The target is YsnE, a putative N-acetyltransferase from Eubacteriales. The site, addressed here by an antibody Fv, spans a helix, neighbouring loops and several strand residues. All structures and binding outcomes described here are computed, not measured.

Target sequence: MNYIVKRTTSEDVDFKFLEKQLDEELFQIYGEMQNNYSSHNTVRDLKTIIIYDDKKPIGCGCLKFLDCDLAEVKRVYVSLEYRNRGVAKIIVKEIEKLAIESNIKNIILQTGSRQKAAVNLYESMGYKLTENYGPYVNDNNSICMKKIV

Starting design: VH: EVQLQESGPSLVKPSQTLSLTCSVTGDSVSDNMWSWIRKFPGNKLEYMGYISWTGSTYYHPSLKSRISITRDTSKNQHYLQLSSVTTEDTATYYCANLSQGYWGEGTLVTVSA VL: DIVLTQSPATLSVTPGDSVSLSCRASQSVDFLLHWYQQKSHESPRLLIKYIDNLMSGIPSRFSGSGSGTDFTLSINSVETEDFGMYFCQQNFGQPWTFGGGTKLEIK

Predicted complex (target, then binder):
């Protein structure tokens, strides 16, 4: 399998297609609680990675700059049919490359307390639990993690 | 290899301040979240609080008026201070990085007149 | 506070037996439930993270299971080195808490 990596923005129609699938999946997991995060998860003009199998978009992720050496990974998603094939690792590695190119030393992220697979992925890539930040402070349903690149 | 080592007095008098140091090697204090946990006689474990990579702190509500966790990034150390101690504060004190499962050896602190 | 109740308080077994240790939470902790072993005069040792993720260097005879509020640590064919205290710990809700422990001892 030769996957194609595209660097683009969060306005890409293929990203919006994948983002819709991600939102539907999160709604199945969290139901009405998903609405509490809609403003935190809205993305515009963010650096975005899309992975393709031939012409089919199969996974994505975004990088949001927060400070001079700090950025946030957002909206990581892989289509169900392509899970457990290393696609998520490729997405996060490419996001880390974008961060390094932009002189970002610290990468943070938030994921849901019911998303064990996501936490396992990030830990396998060297992310460690950190305090909840920003809008996630005092939110038991959020798990925040950090890596130094 | 990450190693943590607690140090400080083993005997503290009631009403005094208990002060402990955690020395970290193999990792940077400024890059992680560092916790203090204590174990009472009878094997009860209590999470006391943490200091994060930003310097922000969290304290167990029952200790909030008496506890302070600080750090010195140039010495790669973090510190626990617990004021106004009583005999009920007698415990083995550990520093830890819970996320990665790294714990110090622990130090027994006895509060006694 | 989220209370973690461990049972039994003491479990007496012969090496070679298989055992299960229970941890019950007063409310859901999702998958943020971990298991520690502490032998006499040693620091706690993280065995299992996130219900069932066996830490590196921990023997495969240890396993974890459960969800939400009801969790189990299993030891298949207990060895003499396994005797000691076992604690569950949650980091879903602050303050983070530990269970009261189960003492695994030789019969």
């Amino acid at each position: 399998m030769n996957y194609i990596v595209k660097r683009t923005t969060s306005e890409d129609v293929d990203f919006k297609f994948l983002e819709k699938q991600l939102d539907e999946e999160l709604f199945q997991i969290y139901g009405e609680m998903q609405n509490n995060y809609s403003s935190h998860n809205t993305v515009r003009d963010l650096k975005t990675i899309i992975i393709y199998d031939d012409k089919k978009p199969i996974g994505c992720g975004c990088l949001k700059f927060l400070d001079c050496d700090l950025a946030e990974v957002k909206r990581v998603y892989v289509s169900l049919e392509y899970r457990n094939r290393g696609v998520a690792k490729i997405i996060v590695k490419e996001i880390e490359k974008l961060a390094i190119e932009s002189n970002i030393k610290n990468i943070i992220l938030q994921t849901g307390s019911r998303q064990k697979a996501a936490v396992n992925l990030y830990e396998s890539m060297g992310y460690k639990l950190t305090e909840n930040y920003g809008p996630y402070v005092n939110d038991n349903n959020s798990i925040c993690m950090k890596k130094i690149v | 290899e990450v190693q943590l080592q607690e140090s400080g007095p083993s005997l503290v008098k009631p009403s005094q301040t208990l002060s402990l140091t955690c020395s970290v090697t193999g990792d940077s204090v400024s890059d992680n979240m560092w916790s203090w946990i204590r174990k009472f006689p009878g094997n009860k474990l209590e999470y006391m609080g943490y200091i994060s990579w930003t310097g922000s702190t969290y304290y167990h509500p029952s200790l909030k008026s008496r506890i302070s966790i600080t750090r010195d990034t140039s010495k790669n150390q973090h510190y626990l201070q617990l004021s106004s101690v009583t005999t009920e504060d007698t415990a083995t004190y550990y520093c830890a990085n819970l996320s990665q499962g790294y714990w110090g050896e622990g130090t027994l602190v006895t509060v006694s007149a | 506070d989220i209370v973690l109740t461990q049972s039994p308080a003491t479990l007496s077994v012969t090496p070679g037996d298989s055992v299960s240790l229970s941890c019950r939470a007063s409310q859901s902790v999702d998958f943020l439930l971990h298991w520690y072993q502490q032998k006499s005069h040693e620091s706690p040792r993280l065995l299992i993270k996130y219900i069932d993720n066996l830490m590196s260097g921990i023997p495969s005879r240890f396993s974890g299971s459960g969800s939400g509020t009801d969790f189990t640590l299993s030891i298949n064919s207990v060895e003499t080195e396994d005797f000691g205290m076992y604690f569950c710990q949650q980091n879903f809700g602050q303050p983070w808490t530990f269970g009261g422990g189960t003492k695994l001892e030789i019969k």

Binder residues carry HC or LC for heavy or light chain, and unprefixed residues are the target's. Numbering runs sequentially along each chain. At the start, the LC mainly covers the Ser113–Gln115 loop and the helix from Lys116 to Glu123. The HC covers the Lys128–Glu131 loop and strand residues around Lys146.

## Mutant 1

LC Tyr50→Pro/LC Phe92→Leu comes out far behind the starting design in the prediction. LC Tyr50, in CDR-L2, lies against Val119 and hydrogen-bonds to Glu123, while LC Phe92, in CDR-L3, rests on Ser113 and Asn140. The mutant cannot be placed reliably. Losing two aromatic rings probably costs packing, and proline may also distort its loop.

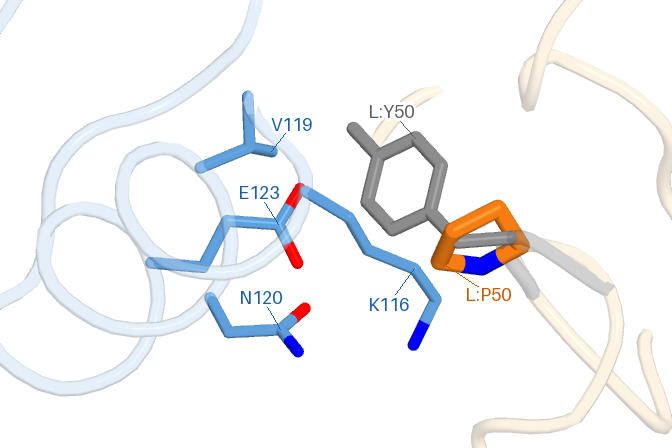
LC Tyr50→Pro overlaid on the earlier pose, with the old side chain gray, the new one orange, and target Lys116, Val119, Asn120 and Glu123 blue. Only one of the repeated predictions is pictured each time, with dashes for its possible hydrogen bonds; only those that persist from model to model count as bonds in the text.

## Mutant 2

With HC Asp31→Ile/LC Phe31→Ser, computed binding goes down sharply. HC Asp31, in CDR-H1, touches Ile148 and hydrogen-bonds through its backbone to Lys146. LC Phe31, in CDR-L1, spreads over Ser113 through Lys116, Val119 and Ile143. No dependable complex emerges. Serine seems too small to cover that patch, though either change could be responsible.

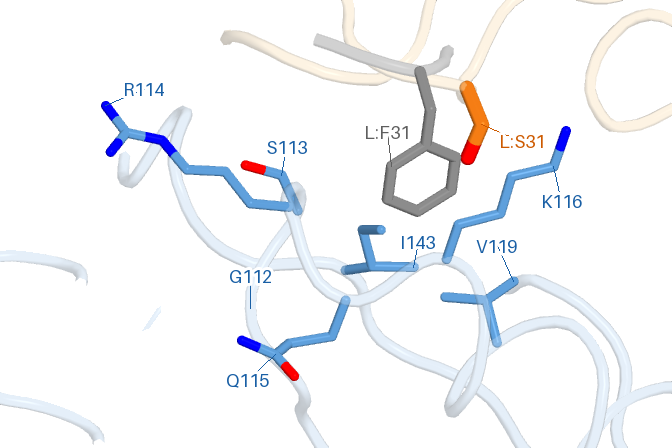
LC Phe31→Ser beside target Gly112 through Lys116, Val119 and Ile143.

## Mutant 3

Predicted affinity is much lower for HC Tyr50→Phe/LC Tyr50→Leu. Each tyrosine leans on a glutamate: HC Tyr50, in CDR-H2, on Glu131, and LC Tyr50 on Glu123. The new contacts are uncertain, but leucine cannot keep the hydrogen bond to Glu123, and wholly nonpolar side chains may suit these acidic neighbours poorly.

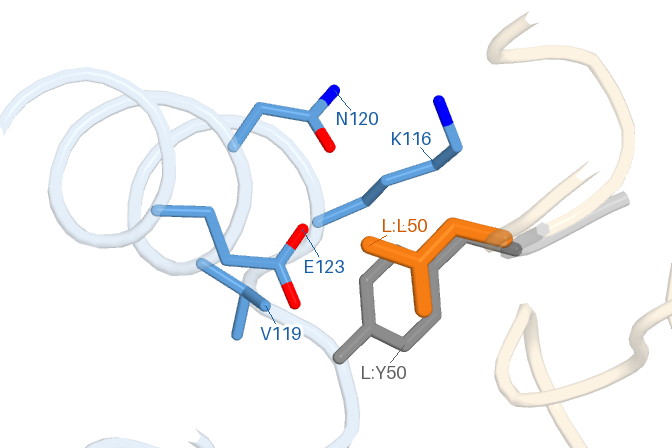
LC Tyr50→Leu near target Lys116, Val119, Asn120 and Glu123.

## Mutant 4

LC Val29→Ile/LC Asn91→Leu comes out ahead in the prediction and becomes the working design. Neither side chain at LC 29, in CDR-L1, holds a target contact, and both at LC 91, in CDR-L3, only graze Leu129. However, LC Trp96 now settles against Leu129. The benefit may be indirect, with added hydrophobic bulk adjusting how the binder's loops pack.

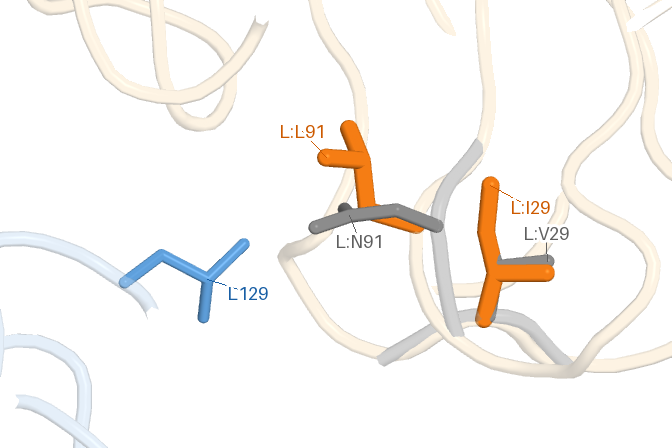
LC Val29→Ile/LC Asn91→Leu with target Leu129.

## Mutant 5

For HC Asp31→His/LC Phe31→Leu, computed binding goes up, and both changes are carried forward. Histidine keeps the backbone bond to Lys146 and the Ile148 contact. Leucine gives up Ile143 but covers the rest of the patch and adds a backbone-to-backbone hydrogen bond with Ser113. Next door, LC Asp30 gains contact with Arg114.

Leu129 loses its hydrogen bond from HC Ser99 and its contact with LC Trp96. A closer fit of CDR-L1 may outweigh those losses, although the two changes cannot be credited separately.

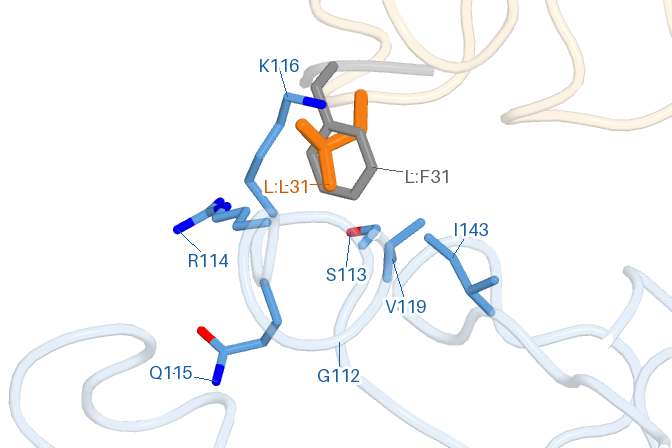
LC Phe31→Leu among target Gly112 through Lys116, Val119 and Ile143.

## Mutant 6

HC Tyr50→Pro falls far behind the working design in the prediction. The ring that lies against Glu131 is gone, and the binding geometry is unresolved. Proline also lacks a backbone NH, so it may disturb the start of CDR-H2.

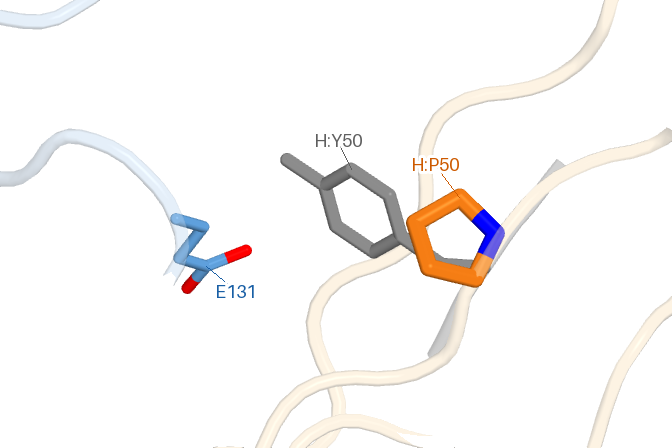
HC Tyr50→Pro next to target Glu131.

## Mutant 7

With LC Asp30→Thr, predicted affinity is lower. In the working design, this CDR-L1 aspartate hydrogen-bonds to Ser113 and forms a salt bridge with Arg114. Threonine bonds to the Ser113 backbone but lets go of Arg114. LC Leu31 also loses its Ser113 backbone bond and its Arg114 contact.

A hydrogen bond from LC Tyr50 to Glu123 and a contact between LC Leu32 and Leu129 appear, without making up the difference. The negative charge probably helps hold CDR-L1 against the target loop.

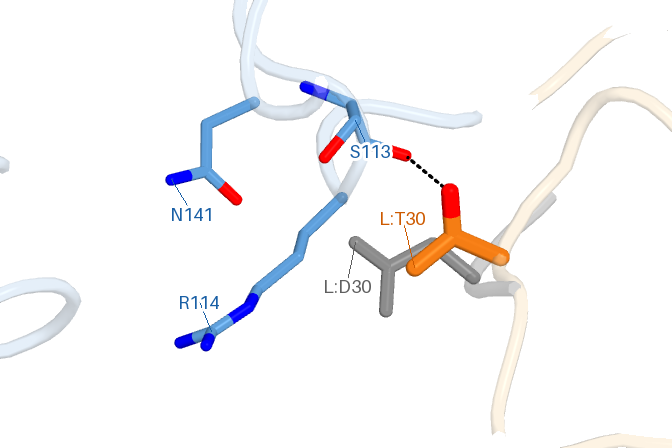
LC Asp30→Thr with target Ser113, Arg114 and Asn141.

## Mutant 8

HC His31→Tyr/LC Leu31→Lys sends computed binding far down. The histidine sits at Lys146 and Ile148 and the leucine along Ser113 through Lys116, but their replacements have no trustworthy placement. Lysine would bring positive charge close to Arg114 and Lys116, a plausible penalty, and tyrosine may crowd the HC site.

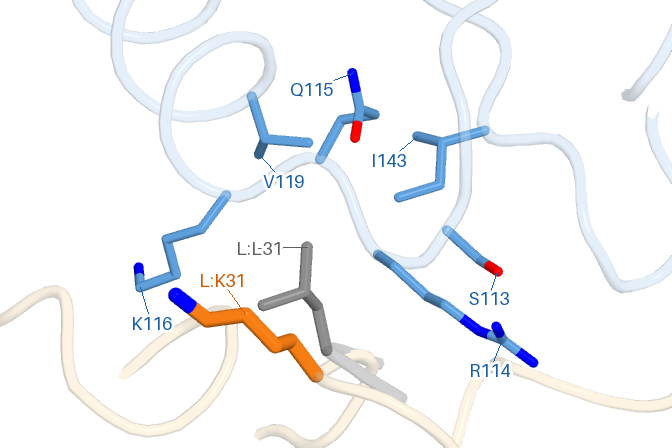
LC Leu31→Lys overlaid on the earlier pose, with target Ser113 through Lys116, Val119 and Ile143.

## Mutant 9

HC Thr54→Asn comes out behind in the prediction. Old and new side chains at this CDR-H2 position merely brush Glu131. Elsewhere, HC Gln100 gains a hydrogen bond to Lys128, while HC His31 loses its bond to Lys146 and LC Phe92 leaves Ser113. The local contacts do not explain the decline, which may reflect a small shift of the whole interface.

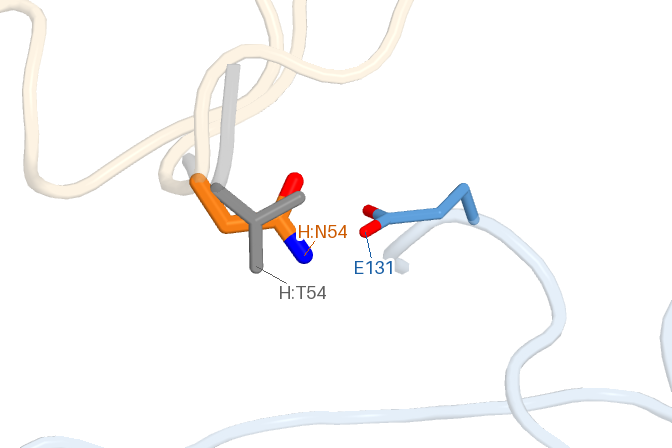
HC Thr54→Asn near target Glu131.

## Mutant 10

Predicted affinity is far lower with HC His31→Trp/LC Asp52→Gln. LC Asp52, in CDR-L2, forms a salt bridge with Lys116 that neutral glutamine cannot reproduce. Tryptophan may also be too bulky for histidine's place by Lys146 and Ile148. The modelled complex is too uncertain to confirm either explanation.

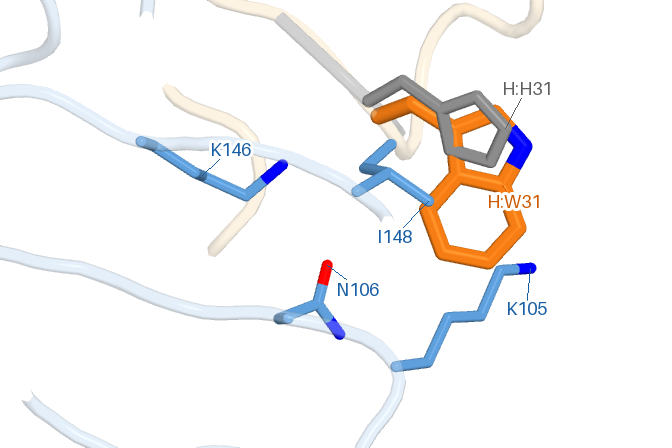
HC His31→Trp overlaid on the earlier pose, with target Lys105, Asn106, Lys146 and Ile148.

## Mutant 11

For LC Leu31→Phe/LC Gln94→Leu, computed binding goes down steeply. The restored phenylalanine reaches Ile143 again, but the backbone bond with Ser113 disappears, as does the salt bridge from LC Asp30 to Arg114. In CDR-L3, LC 94 loses its faint contact with Asn140. This fits the idea that leucine at LC 31 seats the loop better, though the second change may contribute.

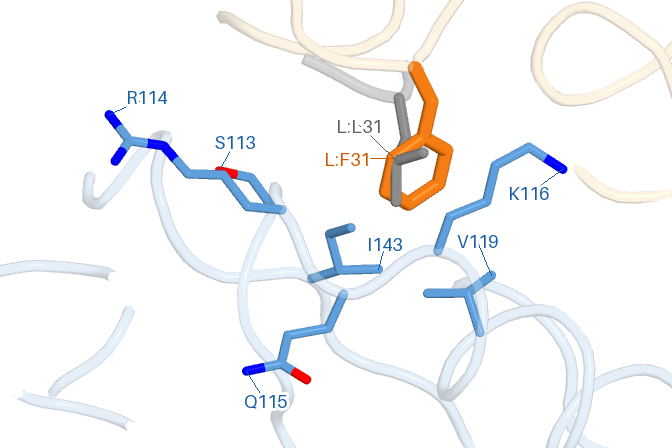
LC Leu31→Phe beside target Ser113 through Lys116, Val119 and Ile143.

## Mutant 12

LC Asp30→Leu ends up far behind in the prediction. Leucine's side chain can neither hydrogen-bond to Ser113 nor pair with Arg114, and no convincing bound arrangement is found. Alongside the milder loss with threonine, this suggests that both polarity and charge matter here.

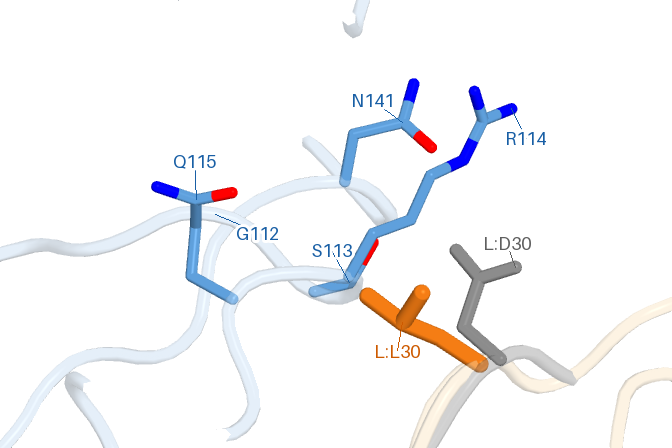
LC Asp30→Leu overlaid on the earlier pose, with target Gly112 through Gln115 and Asn141.

## Mutant 13

With HC Ser52→Arg/LC Leu31→Val, predicted affinity is much lower. HC Ser52, in CDR-H2, hydrogen-bonds to Glu131. Arginine offers a complementary charge but may not fit where serine does. Valine, shorter and branched nearer the backbone, may cover less of leucine's patch around Ser113 and Val119. The mutant's own contacts remain undetermined.

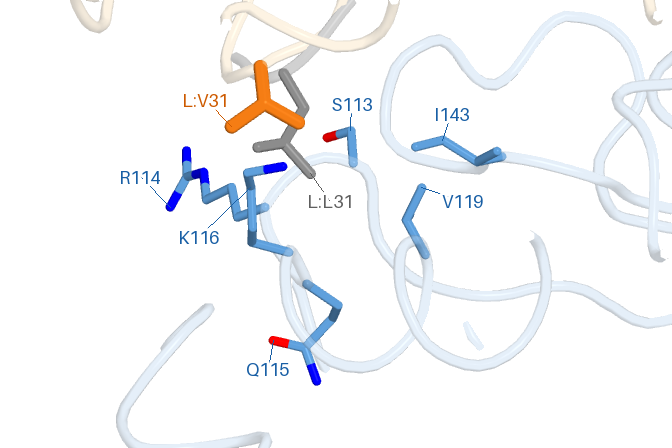
LC Leu31→Val overlaid on the earlier pose, with target Ser113 through Lys116, Val119 and Ile143.

## Mutant 14

Computed binding goes up with HC Asn32→Asp, which joins the working design. This CDR-H1 asparagine, hydrogen-bonded to Lys128 at the start, by now only skims it. Aspartate makes similarly faint contact with Lys128 and Leu129, so no new bond accounts for the gain. Longer-range attraction to the lysine is a reasonable inference.

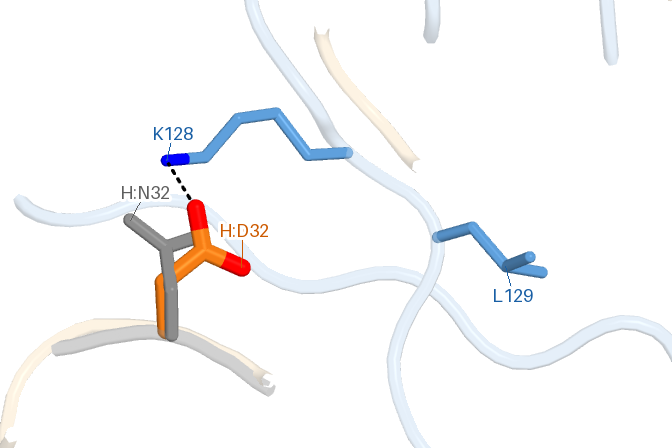
HC Asn32→Asp near target Lys128 and Leu129.

## Mutant 15

HC Thr54→Lys leaves predicted affinity about level and is not kept. Like threonine, lysine hardly reaches Glu131, and no salt bridge forms. Its flexible side chain may stay mostly in solvent, gaining little from the nearby opposite charge.

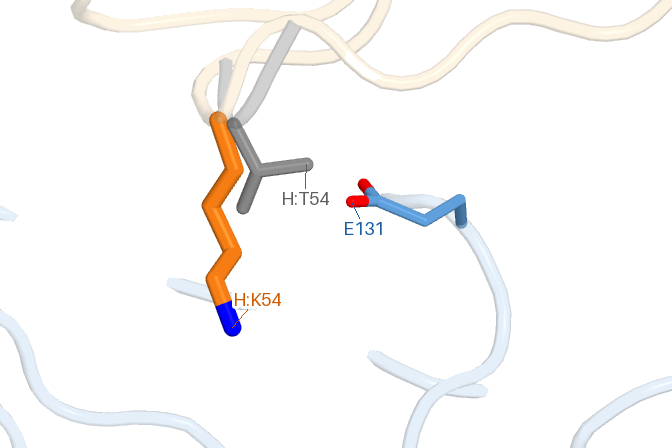
HC Thr54→Lys with target Glu131.

## Mutant 16

HC Ser99→Asn/LC Phe92→Leu comes out behind in the prediction. In CDR-H3, asparagine keeps serine's contact with Leu129, bonds to that residue's backbone and reaches Lys128. Hydrogen bonds also appear from HC Trp53 to Thr130 and from HC Thr54 to Glu131.

Meanwhile, LC Leu92 keeps Asn140 but loses Ser113, and LC Leu31 loses its Ser113 backbone bond. The looser hold on Ser113 may cost more than the added polar contacts return.

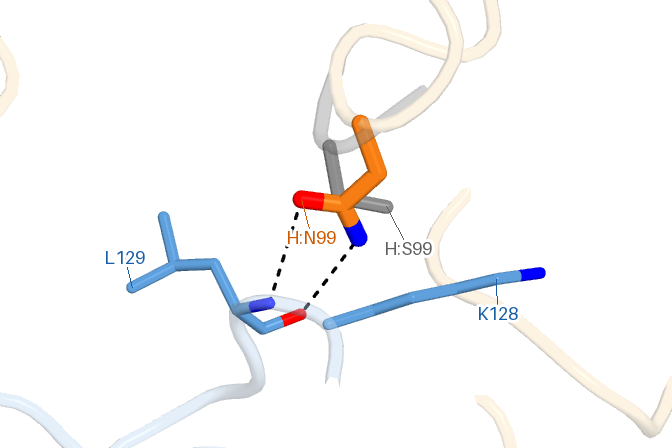
HC Ser99→Asn beside target Lys128 and Leu129.

## The resulting design

The best design is mutant 14, whose predicted affinity is much higher than the start's and whose interface is modelled with confidence. It carries HC Asp31→His/HC Asn32→Asp/LC Val29→Ile/LC Phe31→Leu/LC Asn91→Leu.

Final design: VH: EVQLQESGPSLVKPSQTLSLTCSVTGDSVSHDMWSWIRKFPGNKLEYMGYISWTGSTYYHPSLKSRISITRDTSKNQHYLQLSSVTTEDTATYYCANLSQGYWGEGTLVTVSA VL: DIVLTQSPATLSVTPGDSVSLSCRASQSIDLLLHWYQQKSHESPRLLIKYIDNLMSGIPSRFSGSGSGTDFTLSINSVETEDFGMYFCQQLFGQPWTFGGGTKLEIK

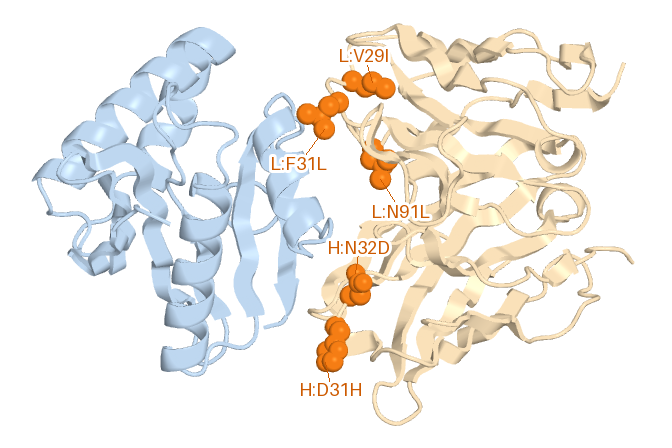
The whole final complex, with the target pale blue, the binder pale orange and side chains that differ from the start as orange spheres.

## What the predictions favor

On the LC, the predictions favor aspartate at position 30, facing Ser113 and Arg114, a preference supported by single changes. Paired changes point to leucine at LC 31, tyrosine at LC 50 against Val119 and Glu123, aspartate at LC 52 opposite Lys116, and phenylalanine at LC 92. LC Ile29 and LC Leu91 are favored together, probably as internal support.

On the HC, they favor aspartate at position 32 near Lys128 and tyrosine at 50 against Glu131. Less directly, they support a small hydrogen-bonding serine at HC 52 and histidine at HC 31. HC Trp53, on Leu70, Asn106 and Lys146, and LC Lys49, paired with Glu123, also carry the modelled interface, though neither is varied.

The predictions argue against neutral side chains at LC 30, proline at HC 50 and asparagine at HC 54. With less certainty, they disfavor replacing LC Tyr50, placing small or positive residues at LC 31, and putting large aromatics at HC 31. Overall, they favor acidic groups facing the target's lysines and arginine, with snug packing around the Ser113 loop.